# Mutating a nanobody against a Streptomyces SseB family protein

An aspartate sat in a loop near the end of the target, an SseB family protein from Streptomyces. It came directly after a pair of phenylalanines, placing a negative charge at the edge of a nonpolar patch.

The target sequence: MHENGGEIPGTTSAFLPEMAADFAAGQCTAAEFAEAFGRTELFFQRPERPGFLTVADPAGGDGGVIPVFSSLVELARYAGACAWASARGADLAELAPAGFRFILDMMGPHPQFFDPARAAPRDRKEGA

The starting binder, a nanobody: QVQLVESGGGSVQAGGSLRLSCAASGQTFSIRYYGWFRQAPGKEREGVAALDSRDGSTYYADSVKGRFTVSLDNAKNTVYLQMNSLKPEDTALYYCAAAPPLFYGYLNPRSYLYWGQGTQVTVSA

The two are predicted to dock like this:
């Protein structure tokens, strides 16, 4: 699942945790965050069987939330020493079951949901 | 991680008032929005009020506008919901919730990452 990096300078448009912080501060758009999410190699705890390890959606409902991490340090904050795998965010978004969404770096300073069924996050647009 | 603890629920007669409190602790720096939600038996959880902790902006469901006021004491990391002119239709389990910057709307429960366990409000006719 690892991509051999090959150290291609400049192919990563932004460092995803910094983008999450910028998004939190209103300094990048939801579309920019979503694009960076898709391009970034994300780490997750490896299940023993095919599929994703998930947590219950905190808002309730039938779907679940897939914890993903921008680094092994962030994964370790969540799961400690663990077997892990990685993939690009866009590939994970294609594999996620319907009704499921991601939570980036949930133990970090700027956790952020990402929902593959929505093209980009929206701020202040979906009130009751 | 953030913990939210609600208090202030109880029973009142229609027309009465209650004030709910929600104490936030932990990594509260990461919180941008606080929200109040409610769930009546057999119904889906619905947004009631929300507050942007950075600039103080507030948002309300149409059903509570003019009757409910959300506020924040930043020094205590405590969010309040003042509920006036209560109606039997306001009877529900009320939840405090907190979010980083929103992926969905202010009153959409899917925007909120951290949730309290709820406090019951019962309004009798």
């Amino acid at each position: 699942m690892h991509e051999n990096g090959g150290e291609i300078p400049g192919t990563t448009s932004a460092f995803l945790p910094e983008m999450a912080a910028d998004f939190a501060a209103g300094q990048c758009t939801a579309a920019e965050f979503a694009e960076a999410f898709g391009r970034t190699e994300l780490f997750f705890q490896r299940p023993e069987r095919p599929g994703f390890l998930t947590v219950a959606d905190p808002a309730g409902g039938d779907g679940g939330v897939i914890p993903v991490f921008s680094s092994l340090v962030e994964l370790a904050r969540y799961a400690g020493a663990c077997a892990w795998a990685s993939a690009r965010g866009a590939d994970l978004a294609e594999l996620a079951p319907a009704g499921f969404r991601f939570i980036l770096d949930m133990m970090g300073p700027h956790p952020q949901f990402f929902d593959p069924a929505r093209a980009a996050p929206r701020d202040r647009k979906e009130g009751a | 991680q953030v913990q939210l603890v609600e208090s202030g629920g109880g029973s009142v007669q229609a027309g009465g008032s209650l004030r709910l409190s929600c104490a936030a602790s932990g990594q509260t720096f990461s919180i941008r929005y606080y929200g109040w939600f409610r769930q009546a038996p057999g119904k889906e959880r619905e947004g009631v009020a929300a507050l942007d902790s950075r600039d103080g902006s507030t948002y309300y469901a149409d059903s509570v506008k003019g009757r409910f006021t959300v506020s924040l004491d930043n020094a205590k990391n405590t969010v309040y919901l003042q509920m006036n002119s209560l109606k039997p239709e306001d009877t529900a389990l009320y939840y405090c919730a907190a979010a980083p910057p929103l992926f969905y709307g202010y009153l959409n429960p899917r925007s909120y990452l951290y949730w309290g366990q709820g406090t019951q409000v019962t309004v009798s006719a």

Every structure and outcome here was computed rather than measured, with each mutant judged by the quality of its interface in a predicted complex. Residues are numbered sequentially along each chain, not by an antibody scheme.

The aspartate was target D115, and the nanobody first met it through CDR3, its third binding loop. Binder Y104 hydrogen-bonded to it, while binder R110 formed salt bridges with both it and target D57. Binder F103 lay against target F113 and F114, and binder L113 against target I103, P111 and F113. Each mutant was made from the best design so far, called the template.

## Y to E at position 104, S to F at position 111

Changing Y to E at position 104 and S to F at position 111, both in CDR3, gave a poorer predicted binder. Binder Y104 had hydrogen-bonded to target D115 and rested against target R118, while binder S111 only grazed target F113. The mutant could not be placed reliably, so its contacts were unknown. Glutamate may have been repelled by D115, or phenylalanine may have crowded the interface. Neither mutation was kept.

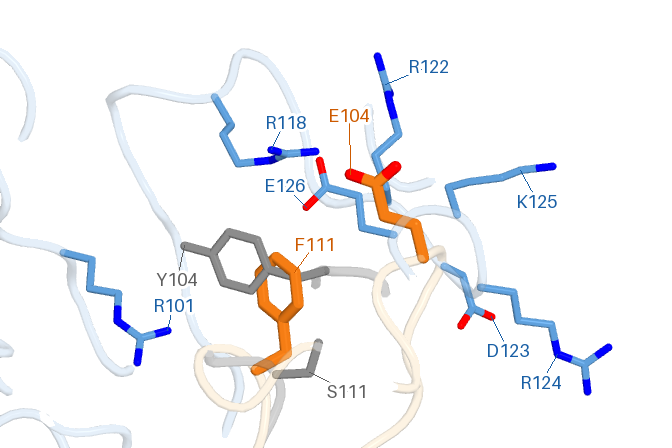
Y to E at position 104 and S to F at position 111, laid onto the template's pose, with old side chains gray, new ones orange and target residues, including R101, R118 and R122, blue. The close-ups each come from a single predicted structure, whose polar contacts are dashed; the text goes by what most predictions agree on, which may be fewer bonds.

## R to W at position 32, Y to I at position 104, L to R at position 107

Predicted binding was weaker with R to W at position 32, Y to I at position 104 and L to R at position 107. In the template, R32 in CDR1 brushed target A24, and L107 in CDR3 lay against target G127 and A128. No dependable pose emerged for the mutant. Isoleucine lacks the hydroxyl that tyrosine offered target D115, a plausible cost, although the other mutations could also have mattered. The template stood.

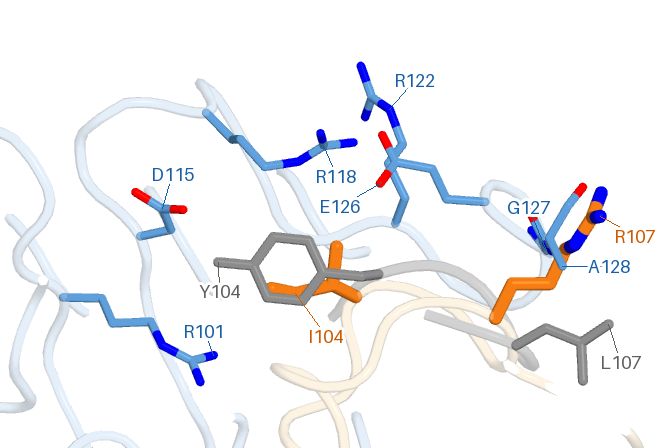
Y to I at position 104 and L to R at position 107, overlaid on the template's pose near target D115, R118, G127 and A128.

## L to D at position 107, S to A at position 111

The mutant with L to D at position 107 and S to A at position 111 was a poorer predicted binder and was set aside. Its placement was uncertain. Binder L107 had covered the target's last residues, G127 and A128, where a short, charged side chain that prefers water might fit less well. Binder S111 had made little contact, but its mutation was not tested alone.

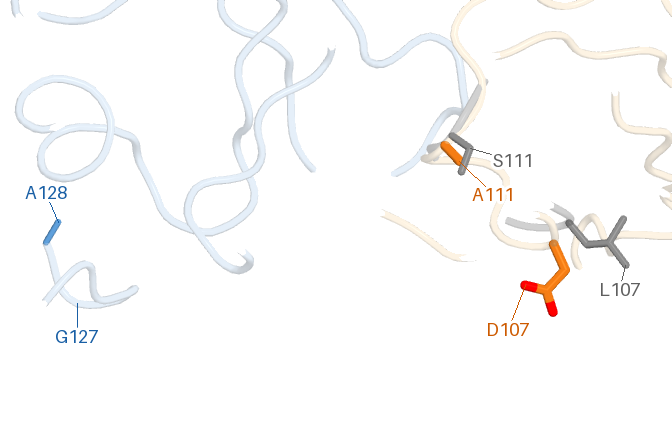
L to D at position 107 and S to A at position 111, with target G127 and A128.

## D to R at position 55, Y to R at position 104

Mutating D to R at position 55 and Y to R at position 104 weakened predicted binding, leaving the template unchanged. Binder D55, in CDR2, had no consistent target contact, and the mutant had no trustworthy pose. Arginine at 104 could in principle have paired with target D115, but it would also have brought positive charge near target R118. Acidic, aliphatic and basic replacements had all appeared in poorer mutants, hinting that tyrosine's ring and hydroxyl suited this spot.

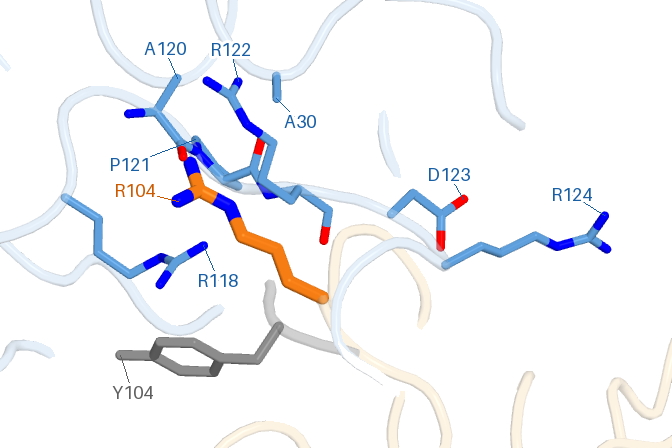
Y to R at position 104, superimposed on the template's pose beside target R118, P121, R122 and D123.

## P to Q at position 100, L to G at position 102

Changing P to Q at position 100 and L to G at position 102 produced a far better predicted binder. Binder P100 had scarcely reached target P111, whereas Q100 settled against target A24. Binder L102 had skimmed target F23 and R122 through R124, and G102 lightly touched target F23 and Q112. The pose shifted, with binder F103 gaining contact with target A30 and binder Y106 leaving target R124.

Removing proline and adding glycine both loosen a backbone, which may have let CDR3 reseat itself, but neither mutation could be credited alone. This mutant became the template.

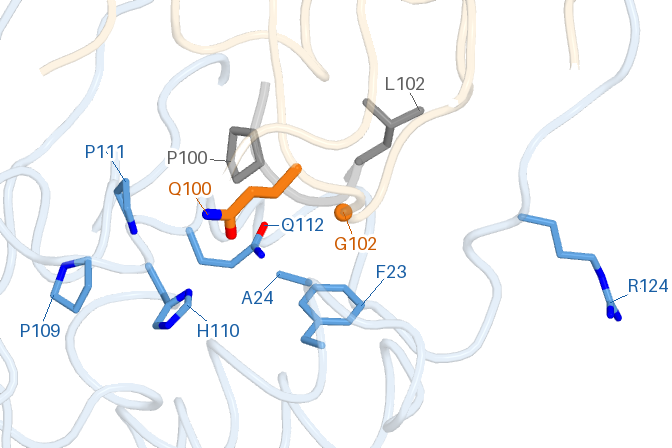
P to Q at position 100 and L to G at position 102, with target F23, A24, P111 and Q112.

## Y to S at position 59, P to A at position 101, F to Y at position 103

Predicted binding became much weaker after Y to S at position 59, P to A at position 101 and F to Y at position 103. Binder P101 had rested on target A24, its backbone hydrogen-bonded to target Q112. Binder F103 had nestled among target F23, A30, F33, F113 and F114, while Y59 in CDR2 made no lasting contact. With no reliable pose for the mutant, the contacts could not show which mutation was responsible. The template was retained.

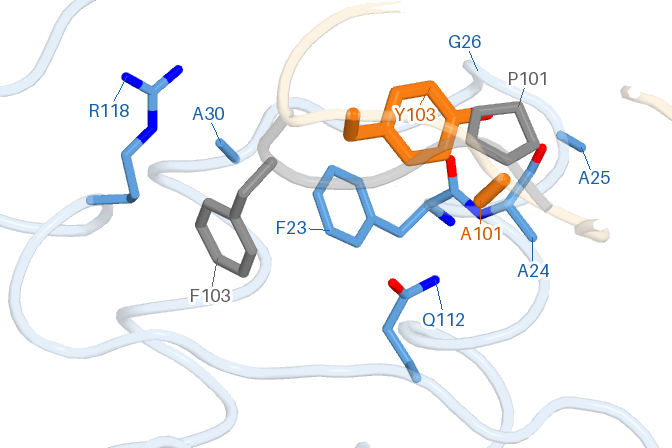
P to A at position 101 and F to Y at position 103, laid onto the template's pose near target F23, A24, A30 and Q112.

## G to P at position 102, L to K at position 113

A far poorer predicted binder resulted from G to P at position 102 and L to K at position 113. Binder G102 had made only glancing contact, but binder L113 had sat against target P111 and F113. The new arrangement was unresolved. Lysine may have put a charge on that nonpolar patch, and proline may have constrained the loop unfavorably. Both mutations were dropped.

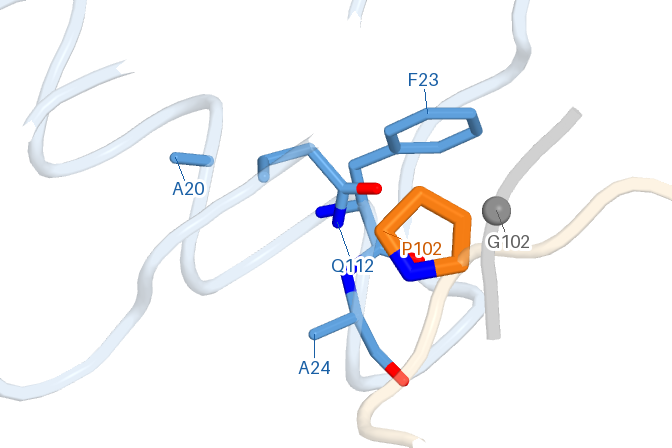
G to P at position 102, overlaid on the template's pose with target A20, F23, A24 and Q112.

## S to H at position 30, F to V at position 103, R to F at position 110

Together, S to H at position 30, F to V at position 103 and R to F at position 110 made predicted binding much weaker. Binder S30, in CDR1, had just brushed target P109. Although the mutant could not be positioned with confidence, valine was probably too short to fill the aromatic cluster around binder F103. Phenylalanine also could not reproduce the salt bridges from binder R110 to target D57 and D115. The template stayed.

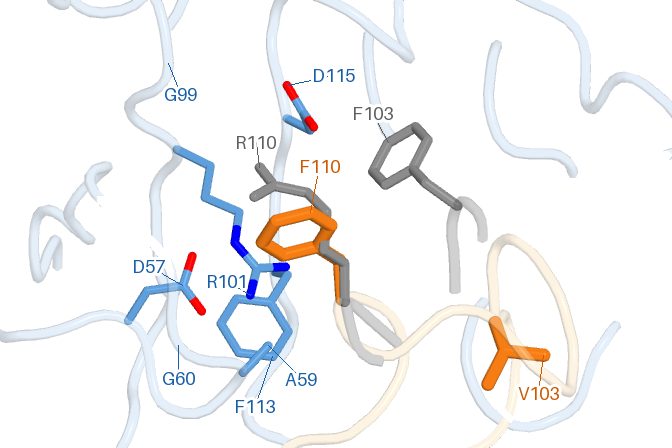
F to V at position 103 and R to F at position 110, placed on the template's pose near target D57, R101, F113 and D115.

## Y to H at position 106, R to K at position 110

With Y to H at position 106 and R to K at position 110, the nanobody was a much poorer predicted binder, and neither mutation was kept. Binder Y106 had no stable contact in this template, and the mutant's pose was uncertain. Lysine preserved the charge at 110, so arginine's broad, forked tip may have been needed to span target D57 and D115. An effect of histidine on the loop could not be excluded.

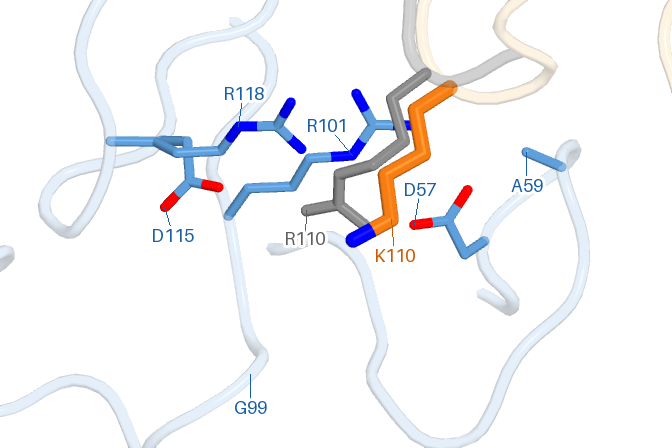
R to K at position 110, with target D57, R101, D115 and R118.

## S to H at position 30, G to Y at position 105

Predicted binding weakened sharply with S to H at position 30 and G to Y at position 105. The contacts did not explain this: binder S30 hardly met target P109, binder G105 had no regular partner, and the mutant lacked a credible pose. Glycine may have permitted a CDR3 turn that larger residues resist. The template was unchanged.

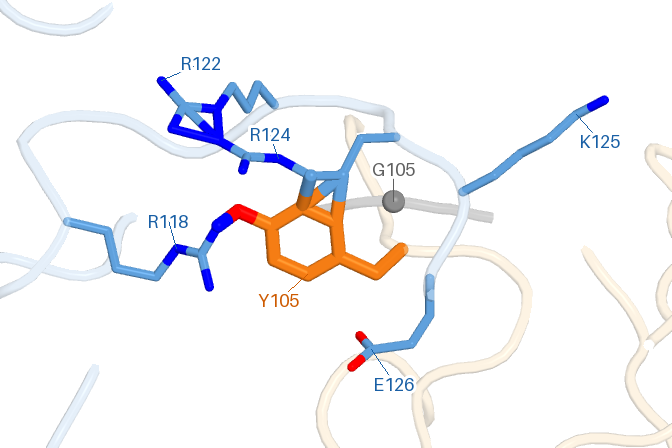
G to Y at position 105, with target R118, R122 and R124.

## Q to Y at position 100, G to T at position 105

The mutant carrying Q to Y at position 100 and G to T at position 105 was a far poorer predicted binder and was discarded. No clear pose was found. A tyrosine ring may have been too bulky where binder Q100 met target A24. Losing binder G105 again fitted a role for glycine in shaping the loop, without proving it.

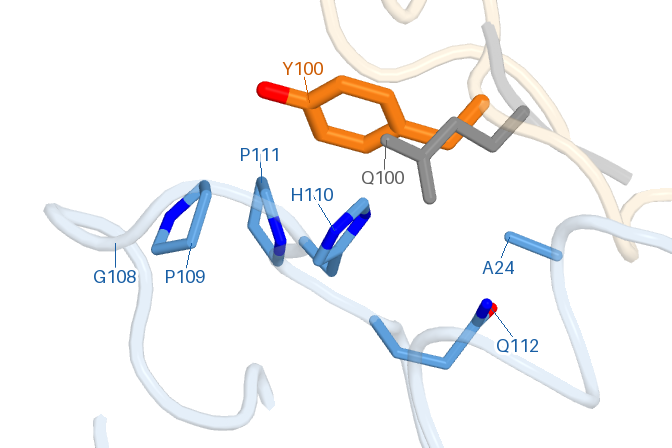
Q to Y at position 100, superimposed on the template's pose near target A24, P109, H110 and P111.

## P to L at position 101, G to D at position 102, Y to D at position 104

Combining P to L at position 101, G to D at position 102 and Y to D at position 104 left predicted binding far weaker. The new contacts were indeterminate. Aspartate at 104 removed the ring that had lain on target D115 and R118, and risked repelling D115. Leucine may have crowded target A24, and a charge at 102 may have sat poorly beside target F23. The template remained.

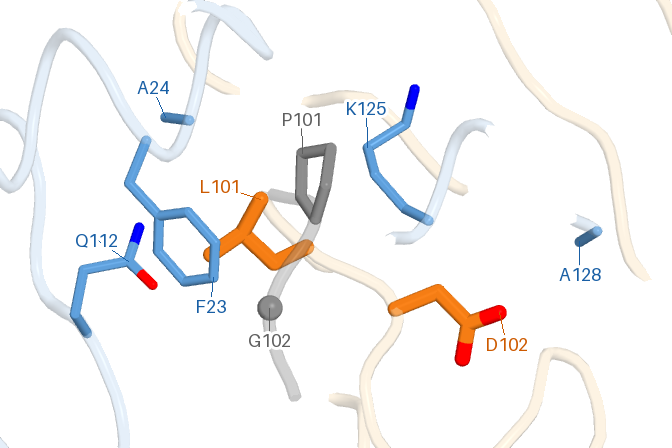
P to L at position 101 and G to D at position 102, with target F23, A24 and Q112.

## P to A at position 101, G to L at position 102, F to Y at position 103

Predicted binding was far stronger with P to A at position 101, G to L at position 102 and F to Y at position 103. Binder A101 lost the backbone hydrogen bond to target Q112 but lay against target F23 as well as A24. The restored binder L102 only grazed F23.

Binder Y103 kept target F23, F113 and F114 as neighbors, exchanged A30 and F33 for D115 and R118, and hydrogen-bonded to the backbone of D115. Tyrosine thus seemed suited to an aromatic patch with a polar rim. Elsewhere, binder Q100 gained packing and a hydrogen bond with target H110, and binder L113 regained target I103.

The same mutations at 101 and 103 had appeared in a much poorer mutant with S59 and G102, so the outcome depended on binder position 59, 102 or both. The new mutant became the template.

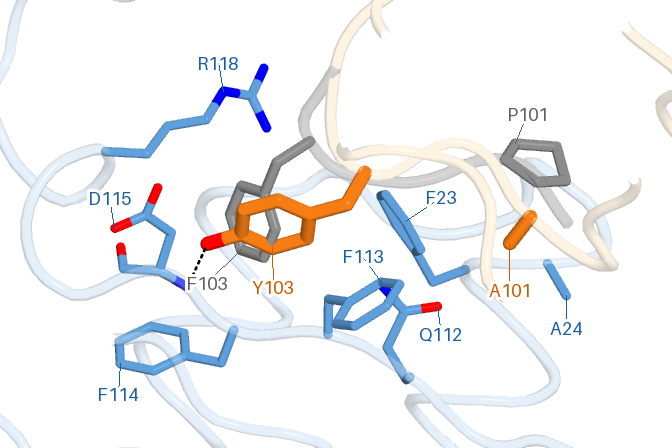
P to A at position 101 and F to Y at position 103, with target F23, A24, F113, F114, D115 and R118.

## Y to D at position 103, R to Y at position 110

Changing Y to D at position 103 and R to Y at position 110 yielded a much poorer predicted binder, which was not carried forward. It had no convincing pose. Aspartate presumably gave up the aromatic packing of binder Y103 while bringing like charge toward target D115. Neutral tyrosine at 110 could not form salt bridges with target D57 or D115.

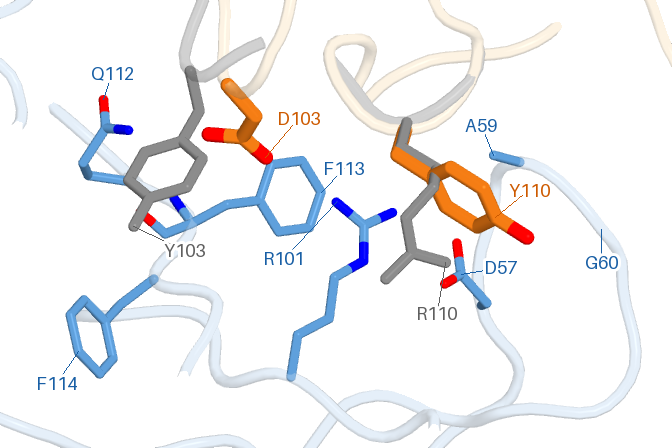
Y to D at position 103 and R to Y at position 110, laid onto the template's pose near target D57, R101, F113 and F114.

## A to D at position 101, Y to N at position 114

Much weaker predicted binding followed A to D at position 101 and Y to N at position 114. Binder D101 stayed against target F23 and A24 and added a hydrogen bond to target Q112. Binder Y114 had lightly touched target P111, whereas N114 made no persistent contact. The cost of shielding a charge from water may have outweighed the new bond, or Y114 may have supported the base of CDR3. The template was kept.

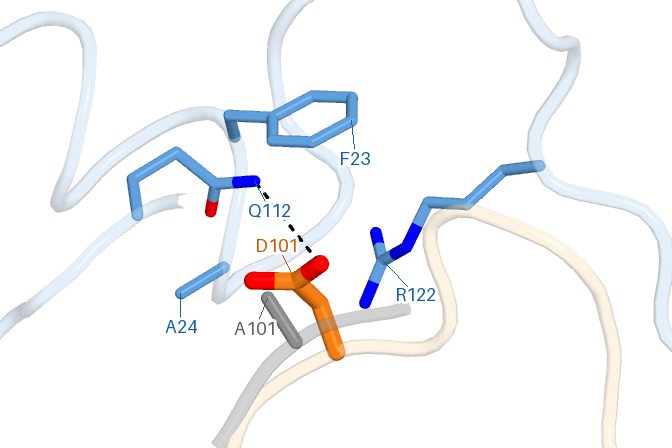
A to D at position 101, with target F23, A24, Q112 and R122.

## The final design

The best design overall: QVQLVESGGGSVQAGGSLRLSCAASGQTFSIRYYGWFRQAPGKEREGVAALDSRDGSTYYADSVKGRFTVSLDNAKNTVYLQMNSLKPEDTALYYCAAAQALYYGYLNPRSYLYWGQGTQVTVSA

It differed from the start by P to Q at position 100, P to A at position 101 and F to Y at position 103. It was a far better predicted binder than the starting nanobody, though its modelled interface was only moderately certain.

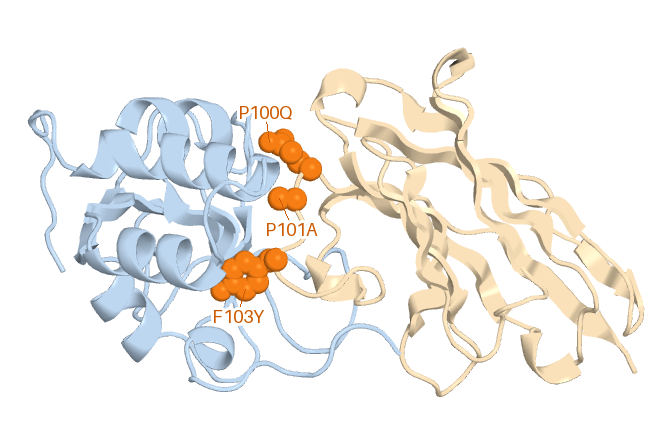
The whole final complex, with the target pale blue, the binder pale orange and side chains that differ from the start as orange spheres.

## What the predictions favored

Because mutations always came in groups, preferences at single positions remained inferences. The predictions favored a CDR3 gathered around target D115, with tyrosines at binder positions 103 and 104 supplying both ring packing and hydrogen bonds, and arginine at 110 bridging target D57 and D115. They also favored glutamine at 100 for hydrogen bonding to target H110 and the backbone of P109, a small, uncharged residue at 101 against target F23 and A24, and leucine at 113 on the nonpolar patch. Binder framework residues R45 and W115, never mutated, hydrogen-bonded to the target backbone at A59 and P58, respectively.

The predictions argued against acidic residues at binder positions 101 through 104, a charge at 113, losing the ring at 103, and replacing Y104, G105 or R110, even when lysine preserved the arginine's charge.